The target is the substrate-binding protein of an ABC-type phosphate/phosphonate transport system from Sulfitobacter.

Target sequence: MLCLPFLFPTASEATVRLGVMSPTGEATAMKQWSPVAQELETLLGEDVVLIALNAGNILDQLDNGALDVVIGNPVQAALATTGMQAQAVASVVKKSGQQFGGVIVANPNAGIATAADLKGKKVMTLKNTAAGGFIFQTHYLLGLGVTSPDDFGHHAVAKNQKDIVNLVAKGAFDAGFVRTGMVDNMVARGEISEGDVIIVDRKETAGFPHAHTTILYPEWMVFAHTQYDPQNVSRMREALIKLAEGTPALEAARVQGFAAPQDLSGIIDALNAVGMLPAASN

The site spans helices, strands and loops, mixing charged residues with hydrophobic patches. The design facing it is a helical minibinder of 93 residues.

Starting sequence: SLIDVSKLTEDQYYDIFDDFGEDYANLLLGRIKRGQLNQAPKFERFINRTIKPIRNRLSDKDLPPEPRKSNEDRLAILLAFKKRYEDIMKELS

Structure prediction before any mutation:
């Protein structure tokens, strides 16, 4: 008779504290992410405590050790990996995929054939801390010897990307910065016609549905505290990727799924190069 | 005054969430408040480098009224972060 006590699985008592962005309140974030948290409990065999946090709080709560894993935007992922040694877990797959970029739009009559032509022009952007509405295009222009915004003839800051596209289309501004998909969405909604603006230094990437000016950067990411066990990082990644099979939880989260984490070096380089973040450890 | 975010378009949603400045400022201020004073030079460099181009644009007498207001509102937010920093440093002194 064989006695094999080590063959009996022991129940896990570990708990995962999962932080999610809450733009407007806990109730909305809980509705969006609770089904994902419940599926993760089943797949991991561990309790998952969902914690809804605002942008200003979520990275501080990760830094002070109150959270194990975060689902956040690509800027938060870049800050966490550079300033907190956070571990990349997964990429979030949205309808447009797992990436986005910067677009420079121009009025067709503004004499702008390339991005270098923005020197001396009237340019409208988002605030100088916006990733896809300022920083990505500023980094791109720096590589061409154009200093954004100082080399423009006039620079204005818009409240939102729709105003940028509309003012460029009307010719009130010569060019503007928006994220990928903004022009496409406005055309699809009938708010502008195709050709009312041009995409400067237009690039296309296979599998990405939108034209872009800059390189593409990761979309939303899942990232873990520096001391979260690397084997648990791998287990969380595998569990998240299994959800990519079209579960109802993904519908509630308004995402298409999860994938292997993308390299953040491009967004980190862009943030450092424009001088918004010092190169020293964040 | 309350905004129902369930009714935001995708584009409006990204206008809110694609901004690293608030996240970075609050991370550094949280660390400094917890006594990590080696983070103070990082906050000072960030806030001053973020403010400087805004002040440059506001000094342009030809800046149109609507963009001028938007830059003024942005500056006010950044100065509030700087005030919070100064208050934290007083409390720690």
């Amino acid at each position: 008779m064989l006695c094999l006590p080590f063959l009996f699985p022991t129940a896990s008592e570990a708990t995962v504290r999962l932080g999610v962005m809450s733009p407007t309140g806990e109730a909305t974030a809980m509705k969006q992410w609770s089904p994902v948290a419940q599926e993760l409990e089943t797949l991991l065999g561990e309790d998952v405590v969902l914690i809804a946090l605002n942008a200003g709080n979520i990275l501080d709560q990760l830094d002070n050790g109150a959270l194990d894993v975060v689902i956040g935007n690509p800027v938060q992922a870049a800050l966490a990996t550079t300033g907190m040694q956070a571990q990349a877990v997964a990429s979030v797959v949205k309808k447009s995929g797992q990436q986005f970029g910067g677009v420079i739009v121009a009025n067709p009559n503004a004499g702008i054939a390339t991005a270098a032509d923005l020197k001396g022009k009237k340019v409208m952007t988002l605030k100088n801390t916006a990733a896809g509405g300022f920083i990505f295009q500023t980094h791109y222009l720096l590589g061409l010897g154009v200093t954004s915004p100082d080399d423009f003839g006039h620079h204005a800051v818009a409240k939102n990307q729709k105003d940028i596209v509309n003012l460029v289309a009307k010719g009130a501004f010569d060019a503007g910065f928006v994220r990928t998909g903004m022009v496409d969405n406005m055309v699809a909604r009938g708010e502008i016609s195709e050709g009312d603006v041009i995409i400067v230094d237009r690039k296309e990437t296979a599998g990405f549905p939108h034209a872009h000016t800059t390189i593409l950067y990761p979309e939303w990411m899942v990232f873990a505290h520096t001391q979260y066990d690397p084997q648990n990082v791998s287990r969380m990644r595998e569990a998240l990727i299994k959800l990519a099979e079209g579960t109802p939880a993904l519908e509630a989260a308004r995402v298409q799924g999860f994938a292997a984490p993308q390299d953040l070096s491009g967004i980190i380089d862009a943030l450092n190069a424009v001088g918004m973040l010092p190169a020293a450890s964040n | 005054s309350l905004i129902d975010v369930s009714k935001l378009t995708e584009d409006q949603y990204y206008d809110i969430f694609d901004d690293f400045g608030e996240d970075y400022a609050n991370l550094l201020l949280g660390r400094i408040k917890r006594g990590q004073l080696n983070q103070a030079p990082k906050f000072e460099r960030f806030i001053n480098r973020t403010i400087k181009p805004i002040r440059n644009r506001l000094s342009d007498k030809d800046l149109p009224p609507e963009p001028r207001k938007s830059n003024e509102d942005r500056l006010a937010i950044l100065l509030a972060f700087k005030k919070r920093y100064e208050d934290i440093m007083k409390e720690l002194s």

All structures and outcomes here are computed, not measured. Each variant builds on the running best, initially the starting design, and every mutation is in the binder.

## Position 74

R to W at position 74 replaces a helix 4 arginine that lies against target K127 and hydrogen-bonds to target T129. Which is predicted to bind more strongly, variant or start?

The start, by far. The variant cannot be placed reliably on the target. Despite the like charge nearby, a flexible polar side chain may fit better than a bulky ring.

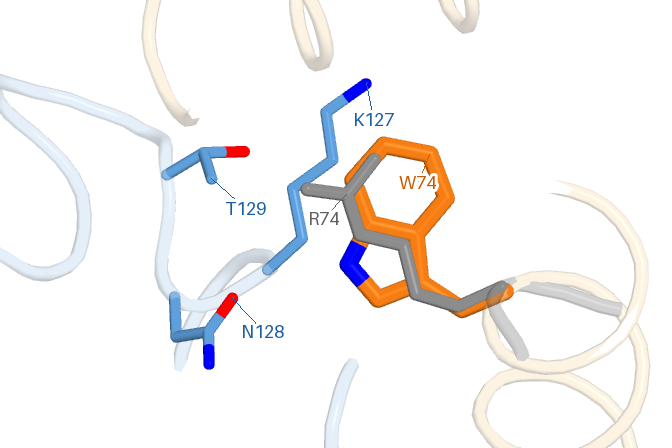
R to W at position 74, overlaid on the earlier pose, with the old side chain gray, the new orange, and target K127, N128 and T129 blue. Each close-up shows one of several predicted models, with close polar atoms joined by dashes; the discussion ignores those that don't recur across predictions.

## Positions 57 and 71

R to S at position 57 (helix 3) and N to M at position 71 (helix 4) change residues touching target H155 and V157, respectively. What is the predicted effect?

Improvement, and a large one. Both mutations enter the running best. Serine hydrogen-bonds to the backbone of target H155, while methionine covers target A156 and V157. Either could improve the fit along this strand.

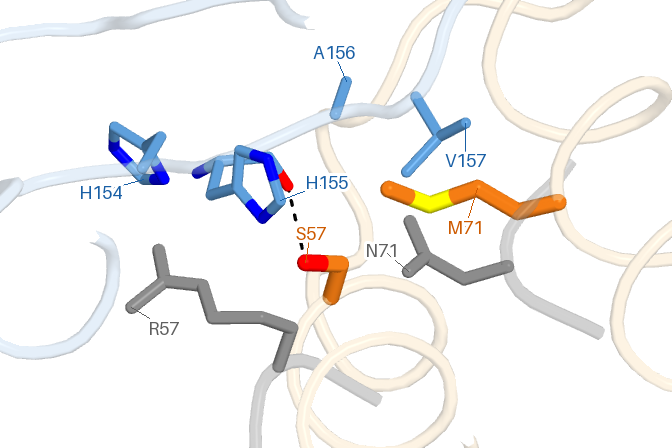
R to S at position 57 and N to M at position 71, beside target H154 through V157.

## Positions 23 and 34

In helix 2, D to A at position 23 replaces a hydrogen-bond partner of target Q76 and the L59 backbone. R to M at position 34 replaces a salt-bridge partner of target D60 and D63. Is predicted binding preserved?

No, it's reduced. Alanine still touches target G56 and L59, but methionine finds no steady partner. Either set of lost polar contacts could be responsible.

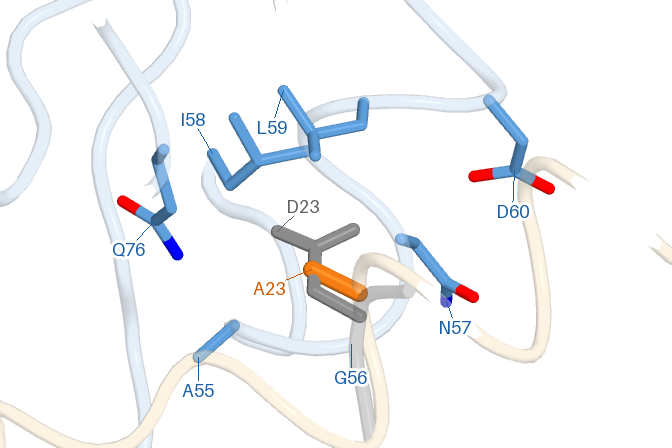
D to A at position 23, near target G56, L59 and Q76.

## Positions 16 and 17

I to M at position 16 and F to R at position 17 alter helix 1, where isoleucine touches target P23 and T24, and phenylalanine target P23 and W220. Does the prediction favor variant or running best?

The running best, by a wide margin. The variant has no dependable placement. Putting a charge in a hydrophobic patch is a plausible cause, though the methionine may contribute.

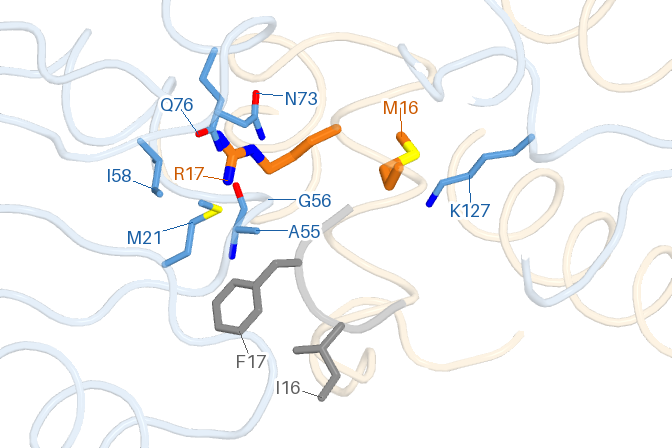
I to M at position 16 and F to R at position 17, overlaid on the earlier pose near target M21, N73 and Q76.

## Position 31

R to Y at position 31 removes a helix 2 salt bridge to target D63 and a hydrogen bond to the target G83 backbone. What is the predicted change in binding?

Essentially none. Tyrosine only grazes those residues, so this bridge seems dispensable, perhaps because binder R34 also pairs with target D63.

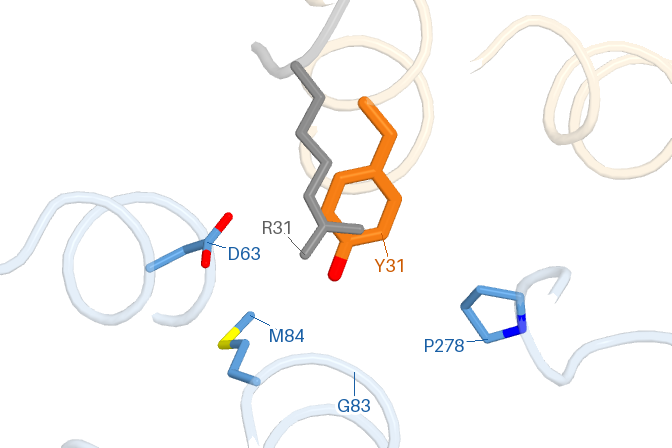
R to Y at position 31, near target D63, G83, M84 and P278.

## Positions 13 and 20

Y to F at position 13 changes a helix 1 residue hydrogen-bonded to target K94. F to M at position 20 changes a loop residue resting against target N73 and V75. Does modelled binding hold?

Yes, essentially. The new phenylalanine touches target W220 and R254, and methionine keeps both old partners while adding target Q76. Nonpolar packing may suffice at both positions.

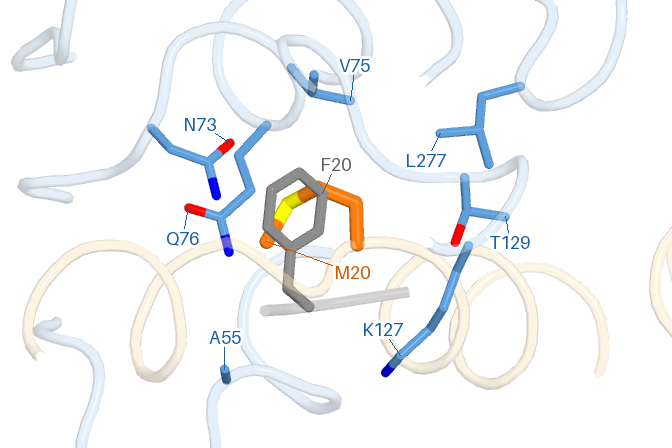
F to M at position 20, near target N73, V75 and Q76.

## Positions 60 and 70

D to Y at position 60 (a loop) and S to A at position 70 (helix 4) replace residues hydrogen-bonded to target H154 and the K159 backbone, respectively. Which design is expected to bind better?

Neither; they look equivalent. Each new side chain leans on the same partner, so packing may offset the lost bonds.

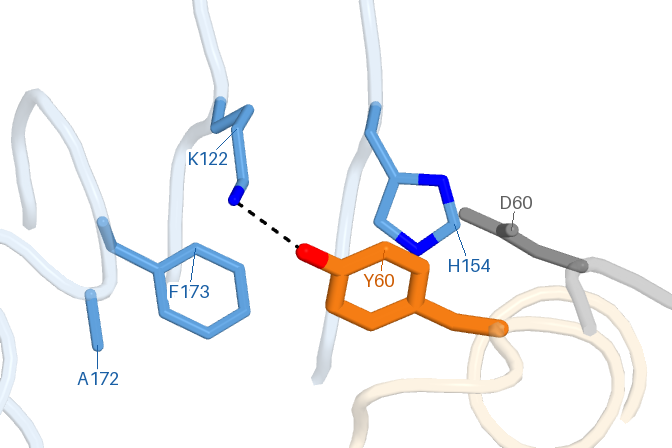
D to Y at position 60, near target K122, H154 and F173.

## Positions 20 and 23

F to Y at position 20 adds a hydroxyl beside target N73 and V75, while D to L at position 23 replaces the aspartate bonded to target L59 and Q76. What word sums up the prediction?

Decline, a steep one. Tyrosine reaches target A131 and T129, and leucine contacts target L59, V75, Q76 and L79. This packing may not repay the aspartate's hydrogen bonds, though tyrosine could also be costly.

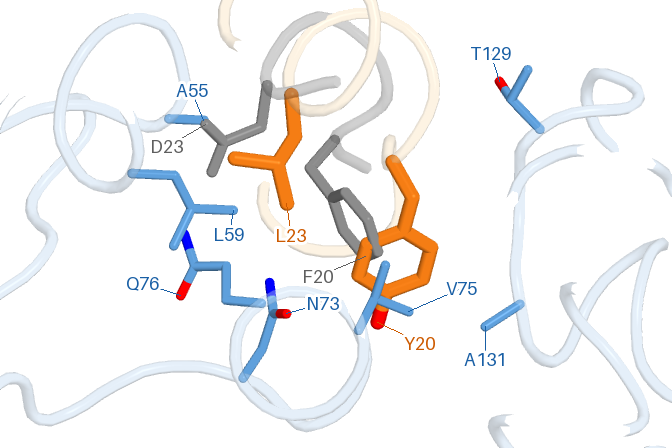
F to Y at position 20 and D to L at position 23 near target L59, V75 and Q76, with the old binder overlaid on the new pose.

## Positions 23 and 50

D to N at position 23 neutralizes that same aspartate. T to L at position 50 enlarges a helix 3 residue that skims target N128, T129 and M276. Is computed binding maintained?

No, it weakens. Asparagine keeps the hydrogen bond to target Q76 but not to the L59 backbone, while leucine meets target N128 and T129. The missing backbone bond may matter, but neither mutation is tested alone.

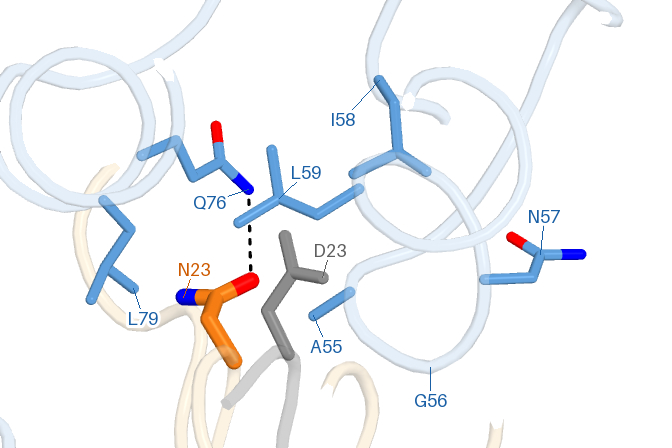
D to N at position 23, near target L59 and Q76.

## Positions 6 and 74

S to D at position 6 changes a loop residue brushing target E251, A252 and R254, and R to I at position 74 replaces the arginine against target K127. Which design leads in predicted binding?

The running best, by a long way. No reliable complex emerges. This echoes the tryptophan result at position 74, although the added aspartate may share the blame.

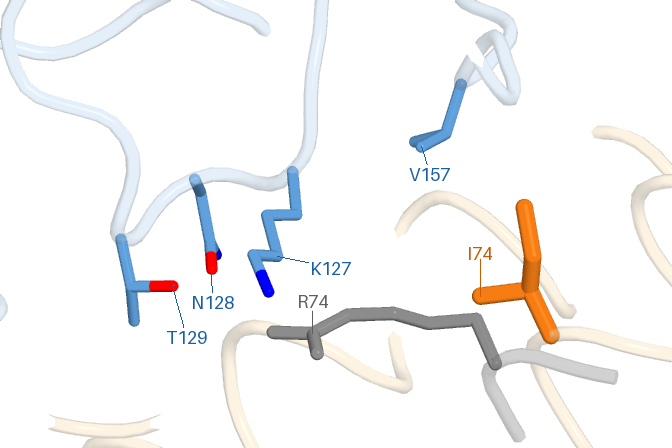
R to I at position 74, overlaid on the earlier pose near target K127, N128 and T129.

## Position 49

R to Q at position 49 shortens a helix 3 residue that touches target M276 and hydrogen-bonds to the backbones of target V274 and G275. What is the expected effect on binding?

None to speak of. Only its backbone hydrogen bond to target N128 remains, suggesting that the arginine's side-chain contacts add little.

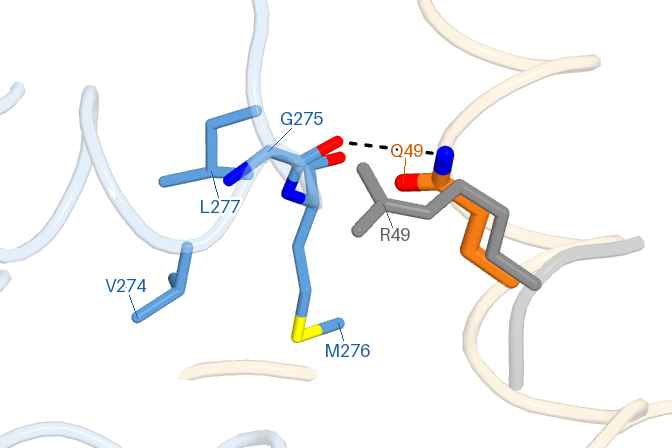
R to Q at position 49, beside target V274 through L277.

## Positions 18 and 26

D to P at position 18 removes a helix 1 salt bridge to target R179. N to Q at position 26 lengthens a helix 2 residue hydrogen-bonded to the target G56 backbone. Does predicted binding survive?

Yes, about unchanged. Proline touches target A55, and glutamine touches target G56 without the bond. Proline may be tolerated because the helix ends here.

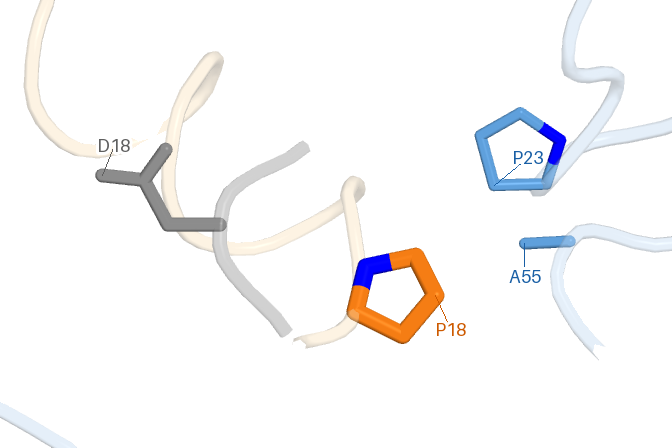
D to P at position 18 near target P23 and A55, with the old binder overlaid on the new pose.

## Position 10

E to S at position 10 trims a helix 1 glutamate that contacts target N185 and forms a salt bridge with target R254. Which is the stronger predicted binder, variant or running best?

Neither stands out. Serine hardly reaches either partner, so the bridge probably contributes little.

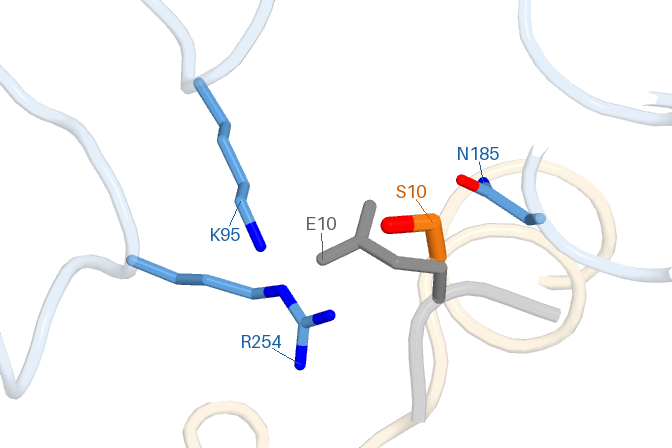
E to S at position 10, near target K95, N185 and R254.

## Positions 3 and 23

I to M at position 3 changes a loop contact with target T24. D to F at position 23 swaps the aspartate bonded to target L59 and Q76 for a ring. What is the modelled consequence?

Decline, and a severe one. The placement is too uncertain to read contacts from. Lost hydrogen bonds at position 23 would fit its other variants, though methionine's effect is unknown.

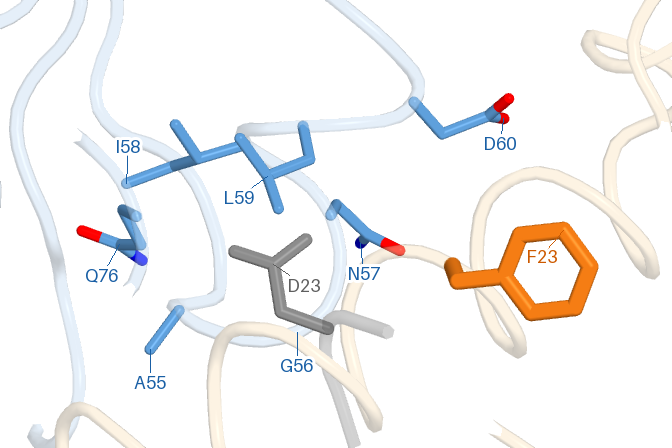
D to F at position 23, overlaid on the earlier pose near target G56, L59 and Q76.

## Position 53

P to I at position 53 replaces a helix 3 proline in faint contact with target N128 and P149. Is predicted binding preserved?

Preserved and improved, so this mutation joins the running best. Isoleucine settles against target P149, and binder F20 gains contacts with target A130 and A131. Better hydrophobic contact and a more regular helix are both plausible reasons.

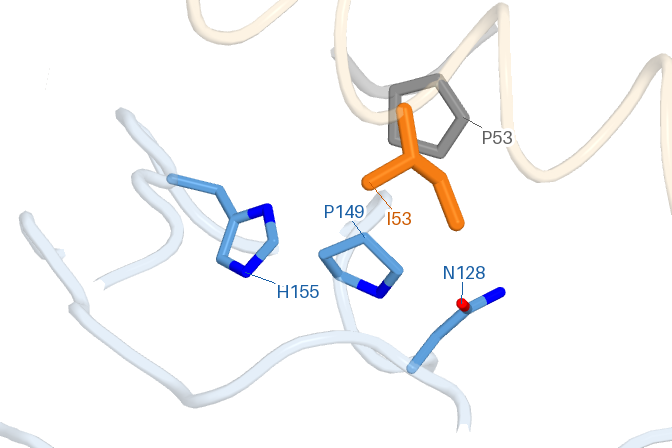
P to I at position 53, near target N128, P149 and H155.

## Positions 67 and 71

In helix 4, P to I at position 67 changes a contact with target M124, and M to N at position 71 gives up the methionine on target A156 and V157. Which is predicted to bind more tightly, variant or running best?

They look level, so neither mutation is kept. Isoleucine adds target A158 and D163, and asparagine hydrogen-bonds to the target V157 backbone. Methionine may be dispensable, or isoleucine may compensate for it.

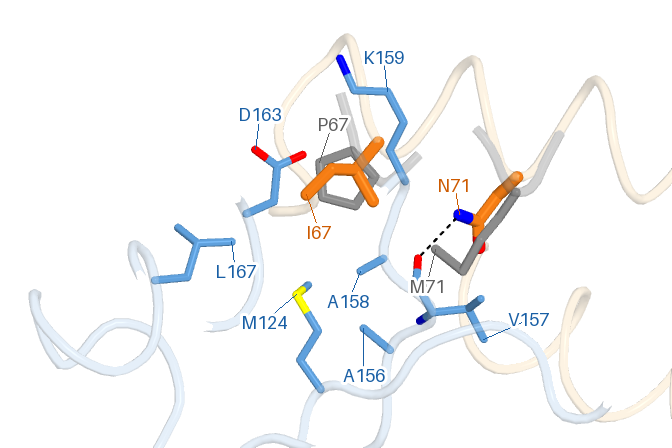
P to I at position 67 and M to N at position 71, near target M124, V157, A158 and D163.

## What this target wants

The best design carries R to S at position 57, N to M at position 71 and P to I at position 53. It is predicted to bind far better than the start, with a confidently modelled interface.

Final sequence: SLIDVSKLTEDQYYDIFDDFGEDYANLLLGRIKRGQLNQAPKFERFINRTIKIIRNSLSDKDLPPEPRKSMEDRLAILLAFKKRYEDIMKELS

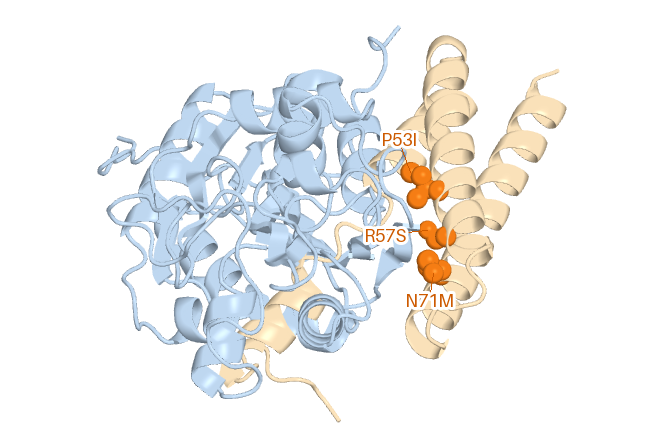
The final complex, with the target pale blue, the binder pale orange and side chains that differ from the start as orange spheres.

The predictions favor a hydrophobic residue at binder position 53 against target P149. Along the target strand from H155 to V157, they favor a small polar residue at 57 paired with methionine at 71, though the individual contributions are unresolved.

They also favor keeping arginine at 74 and, judging from paired mutations, aspartate at 23 facing target L59 and Q76, with hydrophobic residues at 16 and 17 around target P23. Position 20 accepts phenylalanine or methionine, while the charges at 10, 18, 31 and 49 each appear dispensable. The predictions disfavor hydrophobic replacements at 74, any tested substitute for aspartate at 23 and, less certainly, a charge at 17.